The starting design was a helical minibinder of 91 residues, resting its first two helices against a bacterial nucleotidyltransferase domain-containing protein.

Target sequence: MARRSATTTRRGGRSARPPAPPADWASLRPRVTPELLESISRRIVEQFDPERIVLFGSYAHGRPTLDSDVDLLVVMESDEPFLPRVRRVRAAASVPFLPMDIIVATPAEVRERLDMGDTFMAGILKEGILLYERGGRVGAQSGGRLPTRD

Starting binder: SEEEEEESEEERERRKAIRFVKGVIANLEFMVERGMADDEELIERVKKAIKRQVREFLDEKEAKKFIKKLEEAEDYEELIAVIKEILKALQ

Structure prediction before any mutation:
Amino acid sequence: MARRSATTTRRGGRSARPPAPPADWASLRPRVTPELLESISRRIVEQFDPERIVLFGSYAHGRPTLDSDVDLLVVMESDEPFLPRVRRVRAAASVPFLPMDIIVATPAEVRERLDMGDTFMAGILKEGILLYERGGRVGAQSGGRLPTRD
Amino acid sequence: SEEEEEESEEERERRKAIRFVKGVIANLEFMVERGMADDEELIERVKKAIKRQVREFLDEKEAKKFIKKLEEAEDYEELIAVIKEILKALQ
């Protein structure tokens, strides 16, 4: 459109609003369904034989927004340092266009954090939705509520 | 200066578009690598999102050309090829 032209510095443009997620990116995001969570769980189980996979965060509480990550705790034995183990699990769990936040902890690390009074870990285990537990079935139905679409 | 401020904001918006387009390419390439079936609904949503960037940042003649190419793409690989051409035009 028209040019600009003035050399005067101007302050105060548009009113400040909290940044919203890019609308176009949100439109490409897949629907988070029980079937999707089950498929993610199966890929993790097949590669890593975890003890447990727990869904936490807004999807577990039934209040996700359009910019909510899918939050997973994967409890598994590992001889690897923290970063390599997370990278491997994230690669297995990845879904195109779906943001995910994945915590990978060994059973000993979980016990240690609980013994130290870690309320974040305790909250995940108390209020999260169990997607898988060794000796159970992959993608176990919790009977909990799933996030609404869109 | 207002001119500097306006140029910075326009450049910023274009850089956001470039990052978005790169992210779409990366996600589509991941789907092809994994052998995922072509999802017609996703393909149409990607086309819609990319057409918006094309209309906003490219001139009218160039935008019409790419919109036609996007509409002709029928699978992920064809779509990726067109979007890569669009990325070059945005840069």

On the binder's first helix, Phe20 lay against the target's helical Asp24, Trp25 and Leu28. Further along, binder residues Asn27, Phe30, Met31 and Met36 gathered around a target loop running from Ser94 to Phe97. The second helix supplied Leu42 and Val46 for hydrophobic contact, and Arg52 and Gln53 for polar bonds to the target's Asp24. All structures here were computed, and every effect on binding is a prediction from a calculated interface score, with no experiment behind it.

The first mutant had leucine in place of Glu3, tyrosine in place of Glu7 and asparagine in place of Arg52. Neither glutamate had a lasting contact, while Arg52 formed a salt bridge with the target's Asp24. It scored level with the baseline, the best design so far, which stayed unchanged. Leu3 and Tyr7 found no partner, and Asn52 only grazed the target's Pro21. The salt bridge seemed dispensable, perhaps because water competes well for exposed charges.

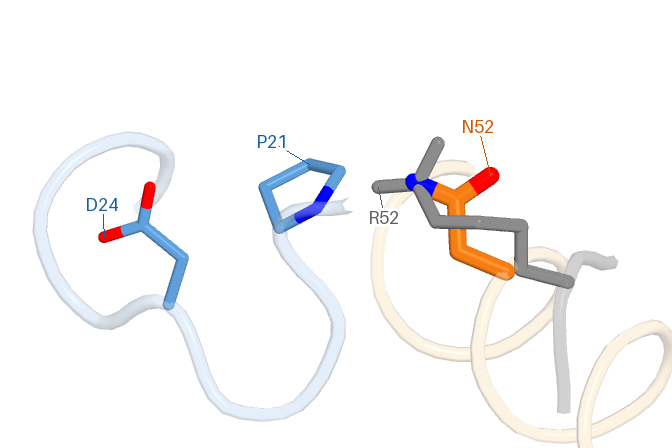
Asparagine in place of Arg52 near target Pro21 and Asp24, with the old side chain gray, the new one orange and target residues blue. Only one of the repeated predictions is pictured each time, with dashes for its possible hydrogen bonds; the text counts only contacts that most of the models share.

Next came glutamine in place of Glu3, phenylalanine in place of Gly23 and methionine in place of Asn27. Glu3 was free of the target, Gly23 brushed its Trp25, and Asn27 lay against its Phe97 while hydrogen bonding to that residue's backbone. This mutant ranked far lower, with no reliable bound pose. Methionine cannot reproduce the amide's hydrogen bond, and a ring at position 23 needs much more room, so either could have contributed.

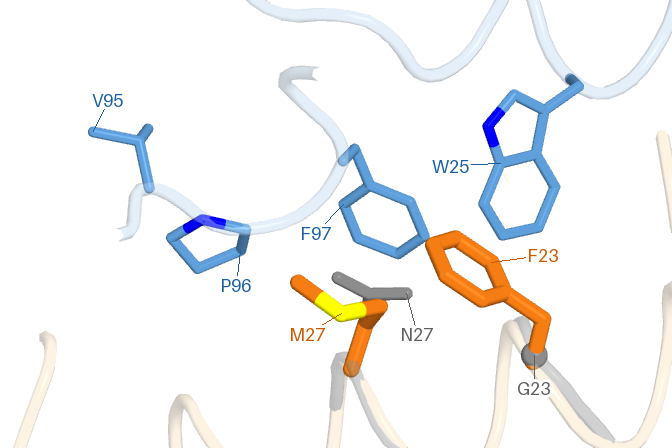
Methionine in place of Asn27 and phenylalanine in place of Gly23, overlaid on the earlier pose beside target Trp25, Val95, Pro96 and Phe97.

Another mutant combined isoleucine in place of Val24, methionine in place of Leu42 and serine in place of Arg45. On the target, Val24 had lightly touched Trp25, Leu28 and Phe97, Leu42 had pressed on Phe97, and Arg45 had bonded to the backbone of Ser27. It was predicted to bind much worse, and its placement was uncertain. Isoleucine's extra carbon may have crowded a tight spot, but no single swap could be blamed.

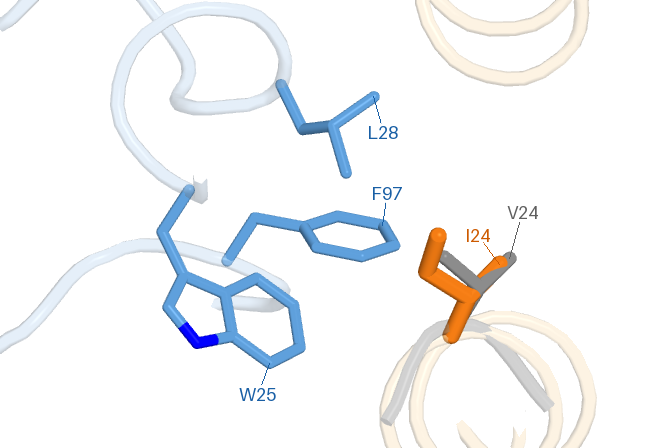
Isoleucine in place of Val24 among target Trp25, Leu28 and Phe97.

Phenylalanine in place of Asn27 was then paired with tryptophan in place of Arg34. Asn27 held the backbone bond to the target's Phe97, and Arg34 sat near a like charge, the target's Arg43. The pair scored far below the baseline and gave no trustworthy pose. Any relief from charge repulsion was evidently not enough. Two setbacks now shared the loss of Asn27, suggesting that its small polar side chain mattered, though it was never changed alone.

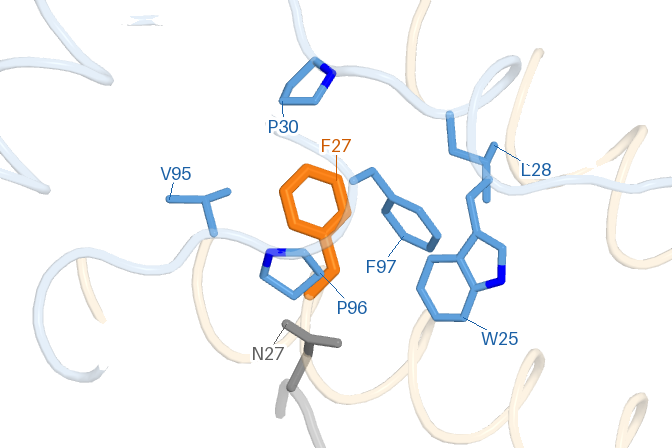
Phenylalanine in place of Asn27, with target Trp25, Leu28, Pro30, Val95, Pro96 and Phe97.

The following mutant carried aspartate in place of Glu5, which had no stable contact, and phenylalanine in place of Leu42, which leaned on the target's Phe97. Its rank was much lower, and the complex could not be modelled with confidence. With the first swap so mild and remote, the likelier cause was a rigid ring in a space suited to leucine.

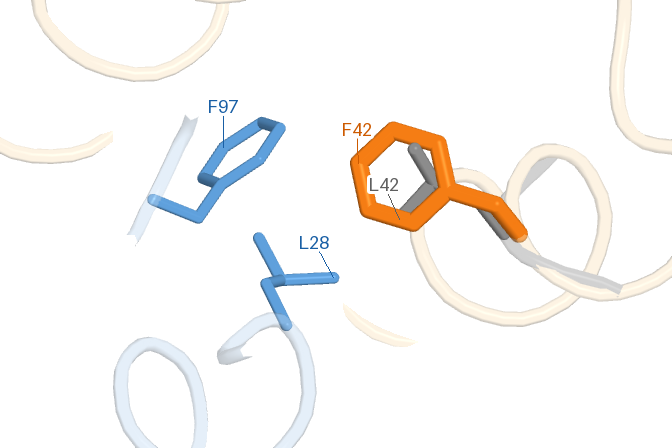
Phenylalanine in place of Leu42, overlaid on the earlier pose near target Leu28 and Phe97.

At the binder's N-terminus, serine went in place of Glu3, glycine in place of Glu6 and leucine in place of Glu7. None of these had engaged the target. Predicted binding was essentially unchanged. The replacements made no lasting contacts either, so this acidic tail appeared to contribute little.

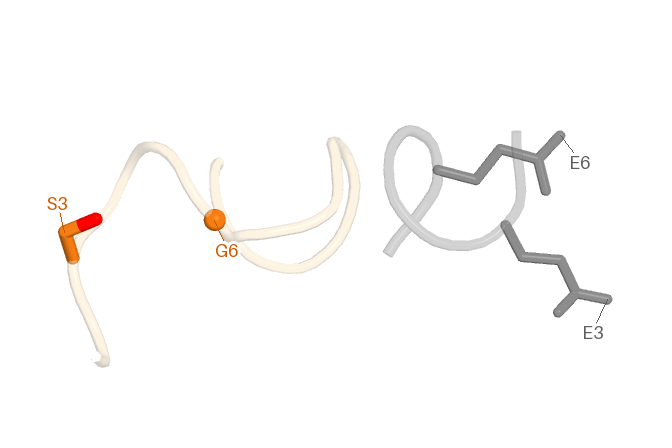
Serine in place of Glu3 and glycine in place of Glu6, with the old binder overlaid on the new pose and no target residue near enough to draw.

Glutamine in place of both Glu3 and Glu6 removed charge from the same unengaged stretch while preserving shape. The mutant ranked alongside the baseline, and both glutamines stayed clear of the target. That also made the swap at position 3 an unlikely cause of the second mutant's drop.

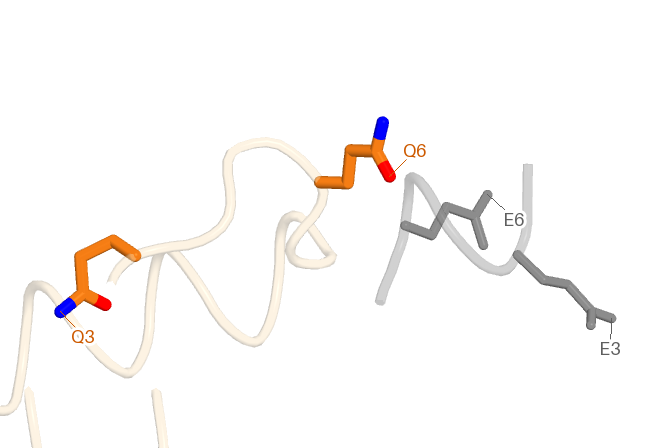
Glutamine in place of Glu3 and Glu6, with the old binder overlaid on the new pose and no target residue in range.

On the first helix, alanine in place of Lys16 accompanied leucine in place of Phe30. Lys16 had no regular partner, whereas Phe30 rested on the target's Ser94 and Pro96. This mutant scored above the baseline and replaced it, so both swaps were carried forward. Ala16 made no steady contact and Leu30 kept Pro96. The binder also shifted, bringing its Val24 onto the target's Trp25, its Asn27 onto Pro96 and its Met31 onto Phe97. A smaller side chain at position 30 may have let the helix settle closer, though the two swaps were not separated.

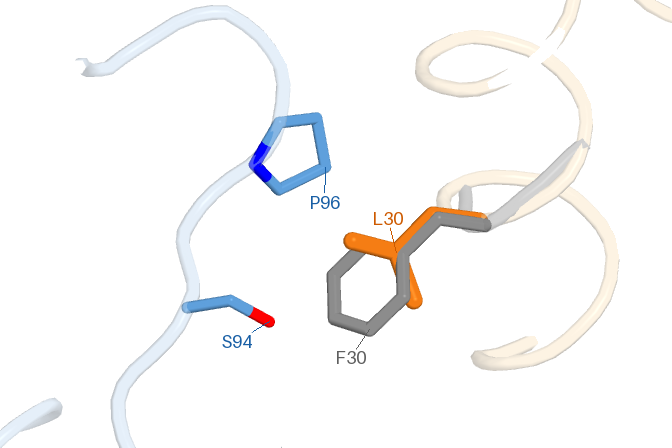
Leucine in place of Phe30 beside target Ser94 and Pro96, with the old binder overlaid on the new pose.

Onto this baseline went aspartate in place of Glu13, methionine in place of Leu42 and leucine in place of Arg45. Glu13 skimmed the target's Arg17, Leu42 sat on its Phe97, and Arg45 now only brushed its Ser27 and Leu28. The score was about the same, and the swaps were not kept. Despite a shift in pose, each new residue made much the same contacts as the old. Flexible methionine could apparently stand in for leucine, making it a weaker suspect in the third mutant.

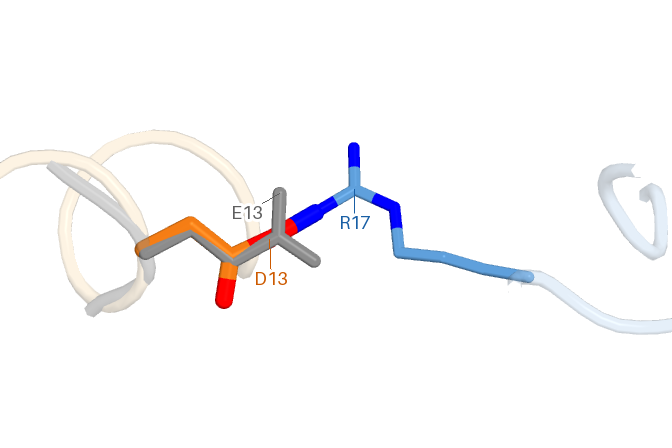
Aspartate in place of Glu13 near target Arg17, with the old binder overlaid on the new pose.

Tyrosine was then put in place of both Val46, which lay against the target's Leu28, and Asp59, a loop residue outside the interface. The mutant was predicted to bind far worse, and no dependable pose emerged. Tyrosine was probably too large for the gap valine had filled, although an effect on the binder's loop could not be excluded.

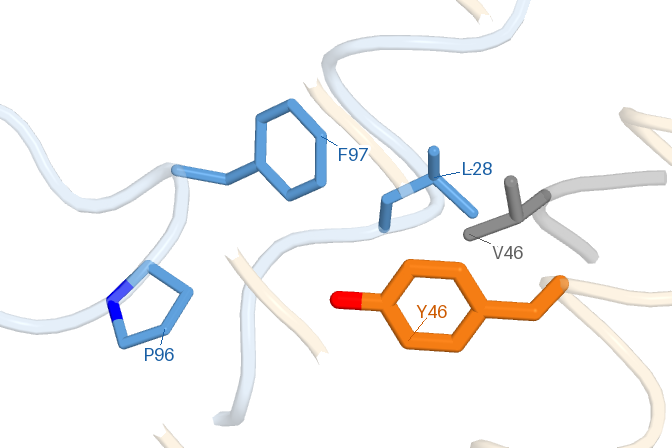
Tyrosine in place of Val46, with target Leu28, Pro96 and Phe97.

The next set was glutamine in place of Glu9, tyrosine in place of Arg52 and glycine in place of Ala63. Only Arg52 had held the target, through its salt bridge to Asp24. The mutant ranked on a par with the baseline, which stood. The pose moved, Tyr52 grazed the target's Arg3, and the binder's Gln53 lost its hydrogen bond to Asp24. Even together, these polar links seemed to carry little weight.

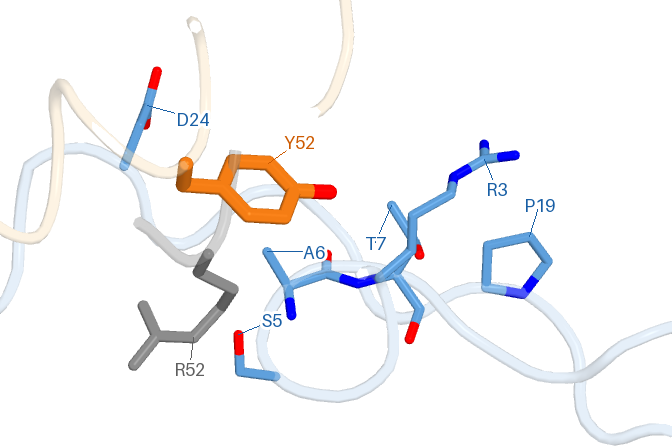
Tyrosine in place of Arg52, with target Arg3, Ser5, Ala6, Thr7, Pro19 and Asp24.

Tyrosine in place of Leu42 came with aspartate in place of Gln53 and lysine in place of Ala63. Leu42 had contacted the target's Phe97, Gln53 had bonded to its Asp24, and Ala63 had no partner. The score fell far below the baseline, with no convincing bound arrangement. A ring at position 42 may again have been too bulky, and Asp53 would have put a negative charge beside the target's Asp24.

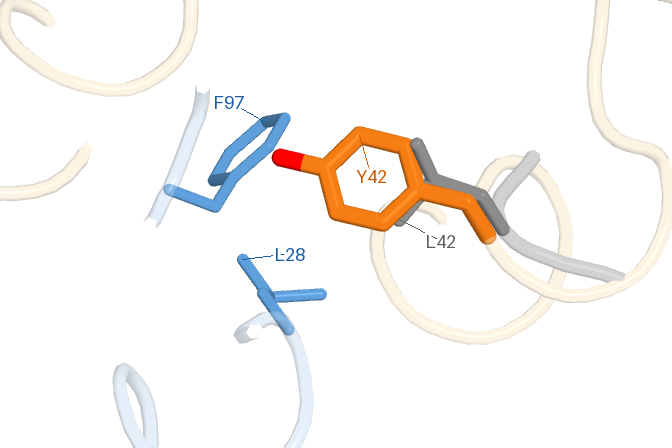
Tyrosine in place of Leu42, overlaid on the earlier pose near target Leu28 and Phe97.

Alanine in place of Lys48 and threonine in place of Asp75 changed two positions with no persistent target contact. The mutant was predicted to bind about as well as the baseline and was not adopted. The pose shifted, but neither new residue reached the target, consistent with both lying outside the interface.

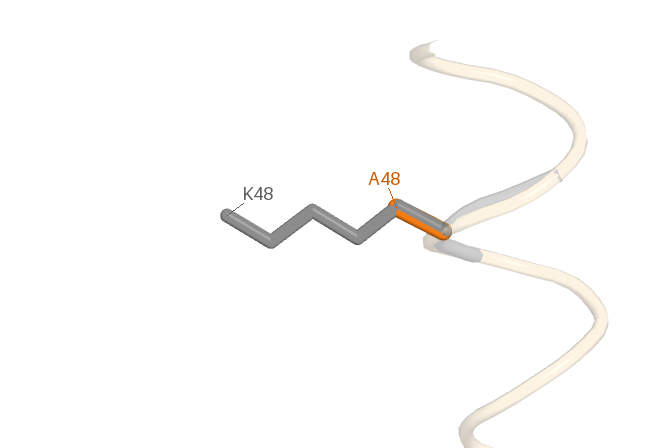
Alanine in place of Lys48, with the old binder overlaid on the new pose and no target residue close enough to show.

Then came glutamate in place of Arg19, alanine in place of Met31 and valine in place of Ala49. Met31 had covered the target's Pro96 and Phe97, while the other two had no steady contact. This mutant ranked higher and became the baseline with all three swaps. Val49 now pressed against the target's Asp24 and Leu28, Ala31 retained only Pro96, and Glu19 stayed free. As the pose adjusted, the binder's Leu30 gained the target's Val95 and its Phe20 left the target's Leu28. Valine plausibly filled a gap while alanine made room beside the loop, but their shares remained unknown.

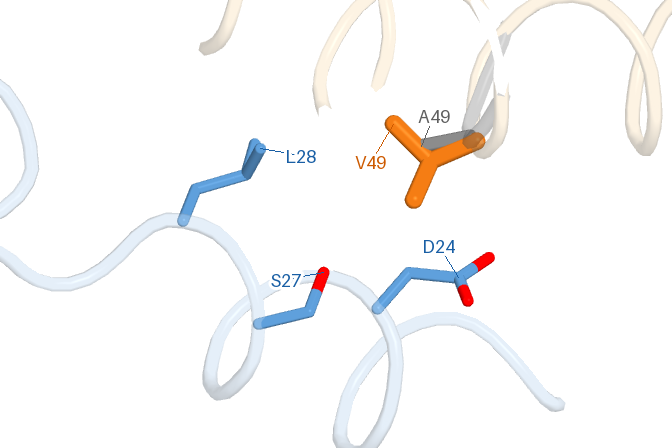
Valine in place of Ala49 beside target Asp24, Ser27 and Leu28, with the old binder overlaid on the new pose.

A further mutant had tyrosine in place of Gly23, lysine in place of the binder's Leu28 and histidine in place of Arg52. On the target, these had respectively grazed Trp25, rested on Phe97 and paired with Asp24. It scored below the baseline and was dropped. Tyr23 lay on Trp25 and Phe97, but Lys28 lost contact and His52 scarcely reached Asp24. In the shifted pose, the binder's Val24 left Trp25 and Phe97, and its Arg34 lost a hydrogen bond to Ser94. New contacts from binder residues Phe20, Arg34 and Arg45 did not compensate. Since Arg52 had been expendable before, the likelier causes were tyrosine displacing Val24 or lysine removing hydrophobic cover from the target's Phe97.

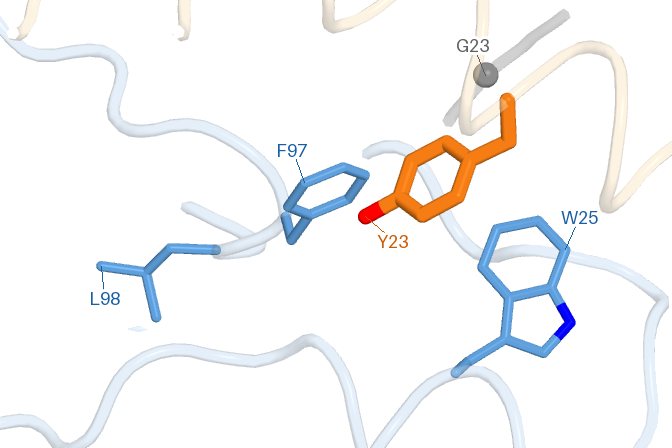
Tyrosine in place of Gly23, with target Trp25, Phe97 and Leu98.

The best design overall was therefore the one carrying Ala16, Glu19, Leu30, Ala31 and Val49. It ranked far higher than the start, and its interface was predicted with confidence. In that model, Ala16 rested on the target's Pro19, while Arg34 bonded to the target's Ser94 and the backbone of Ala91 despite remaining near Arg43.

Final binder: SEEEEEESEEERERRAAIEFVKGVIANLELAVERGMADDEELIERVKKVIKRQVREFLDEKEAKKFIKKLEEAEDYEELIAVIKEILKALQ

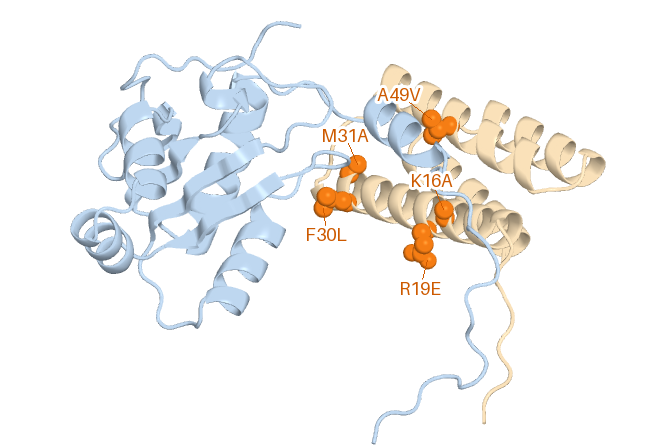
The whole final complex, with the target pale blue, the binder pale orange and side chains that differ from the start as orange spheres.

For this target, the predictions favored close, mostly aliphatic packing on two patches. Its helical Asp24, Trp25 and Leu28 were covered by the binder's Phe20 and valines at 24, 46 and 49. Its Ser94 to Phe97 loop suited leucines at binder positions 28 and 30, alanine at 31, methionine at 36, and leucine or methionine at 42, with Asn27 bonding to the backbone of Phe97. The binder's acidic tail and Arg52 could vary at little predicted cost. Although the swaps always came in groups, the predictions argued against aromatic rings at binder positions 23, 27, 42 and 46, and more tentatively against extra bulk at 24, lysine at 28 or an acid at 53.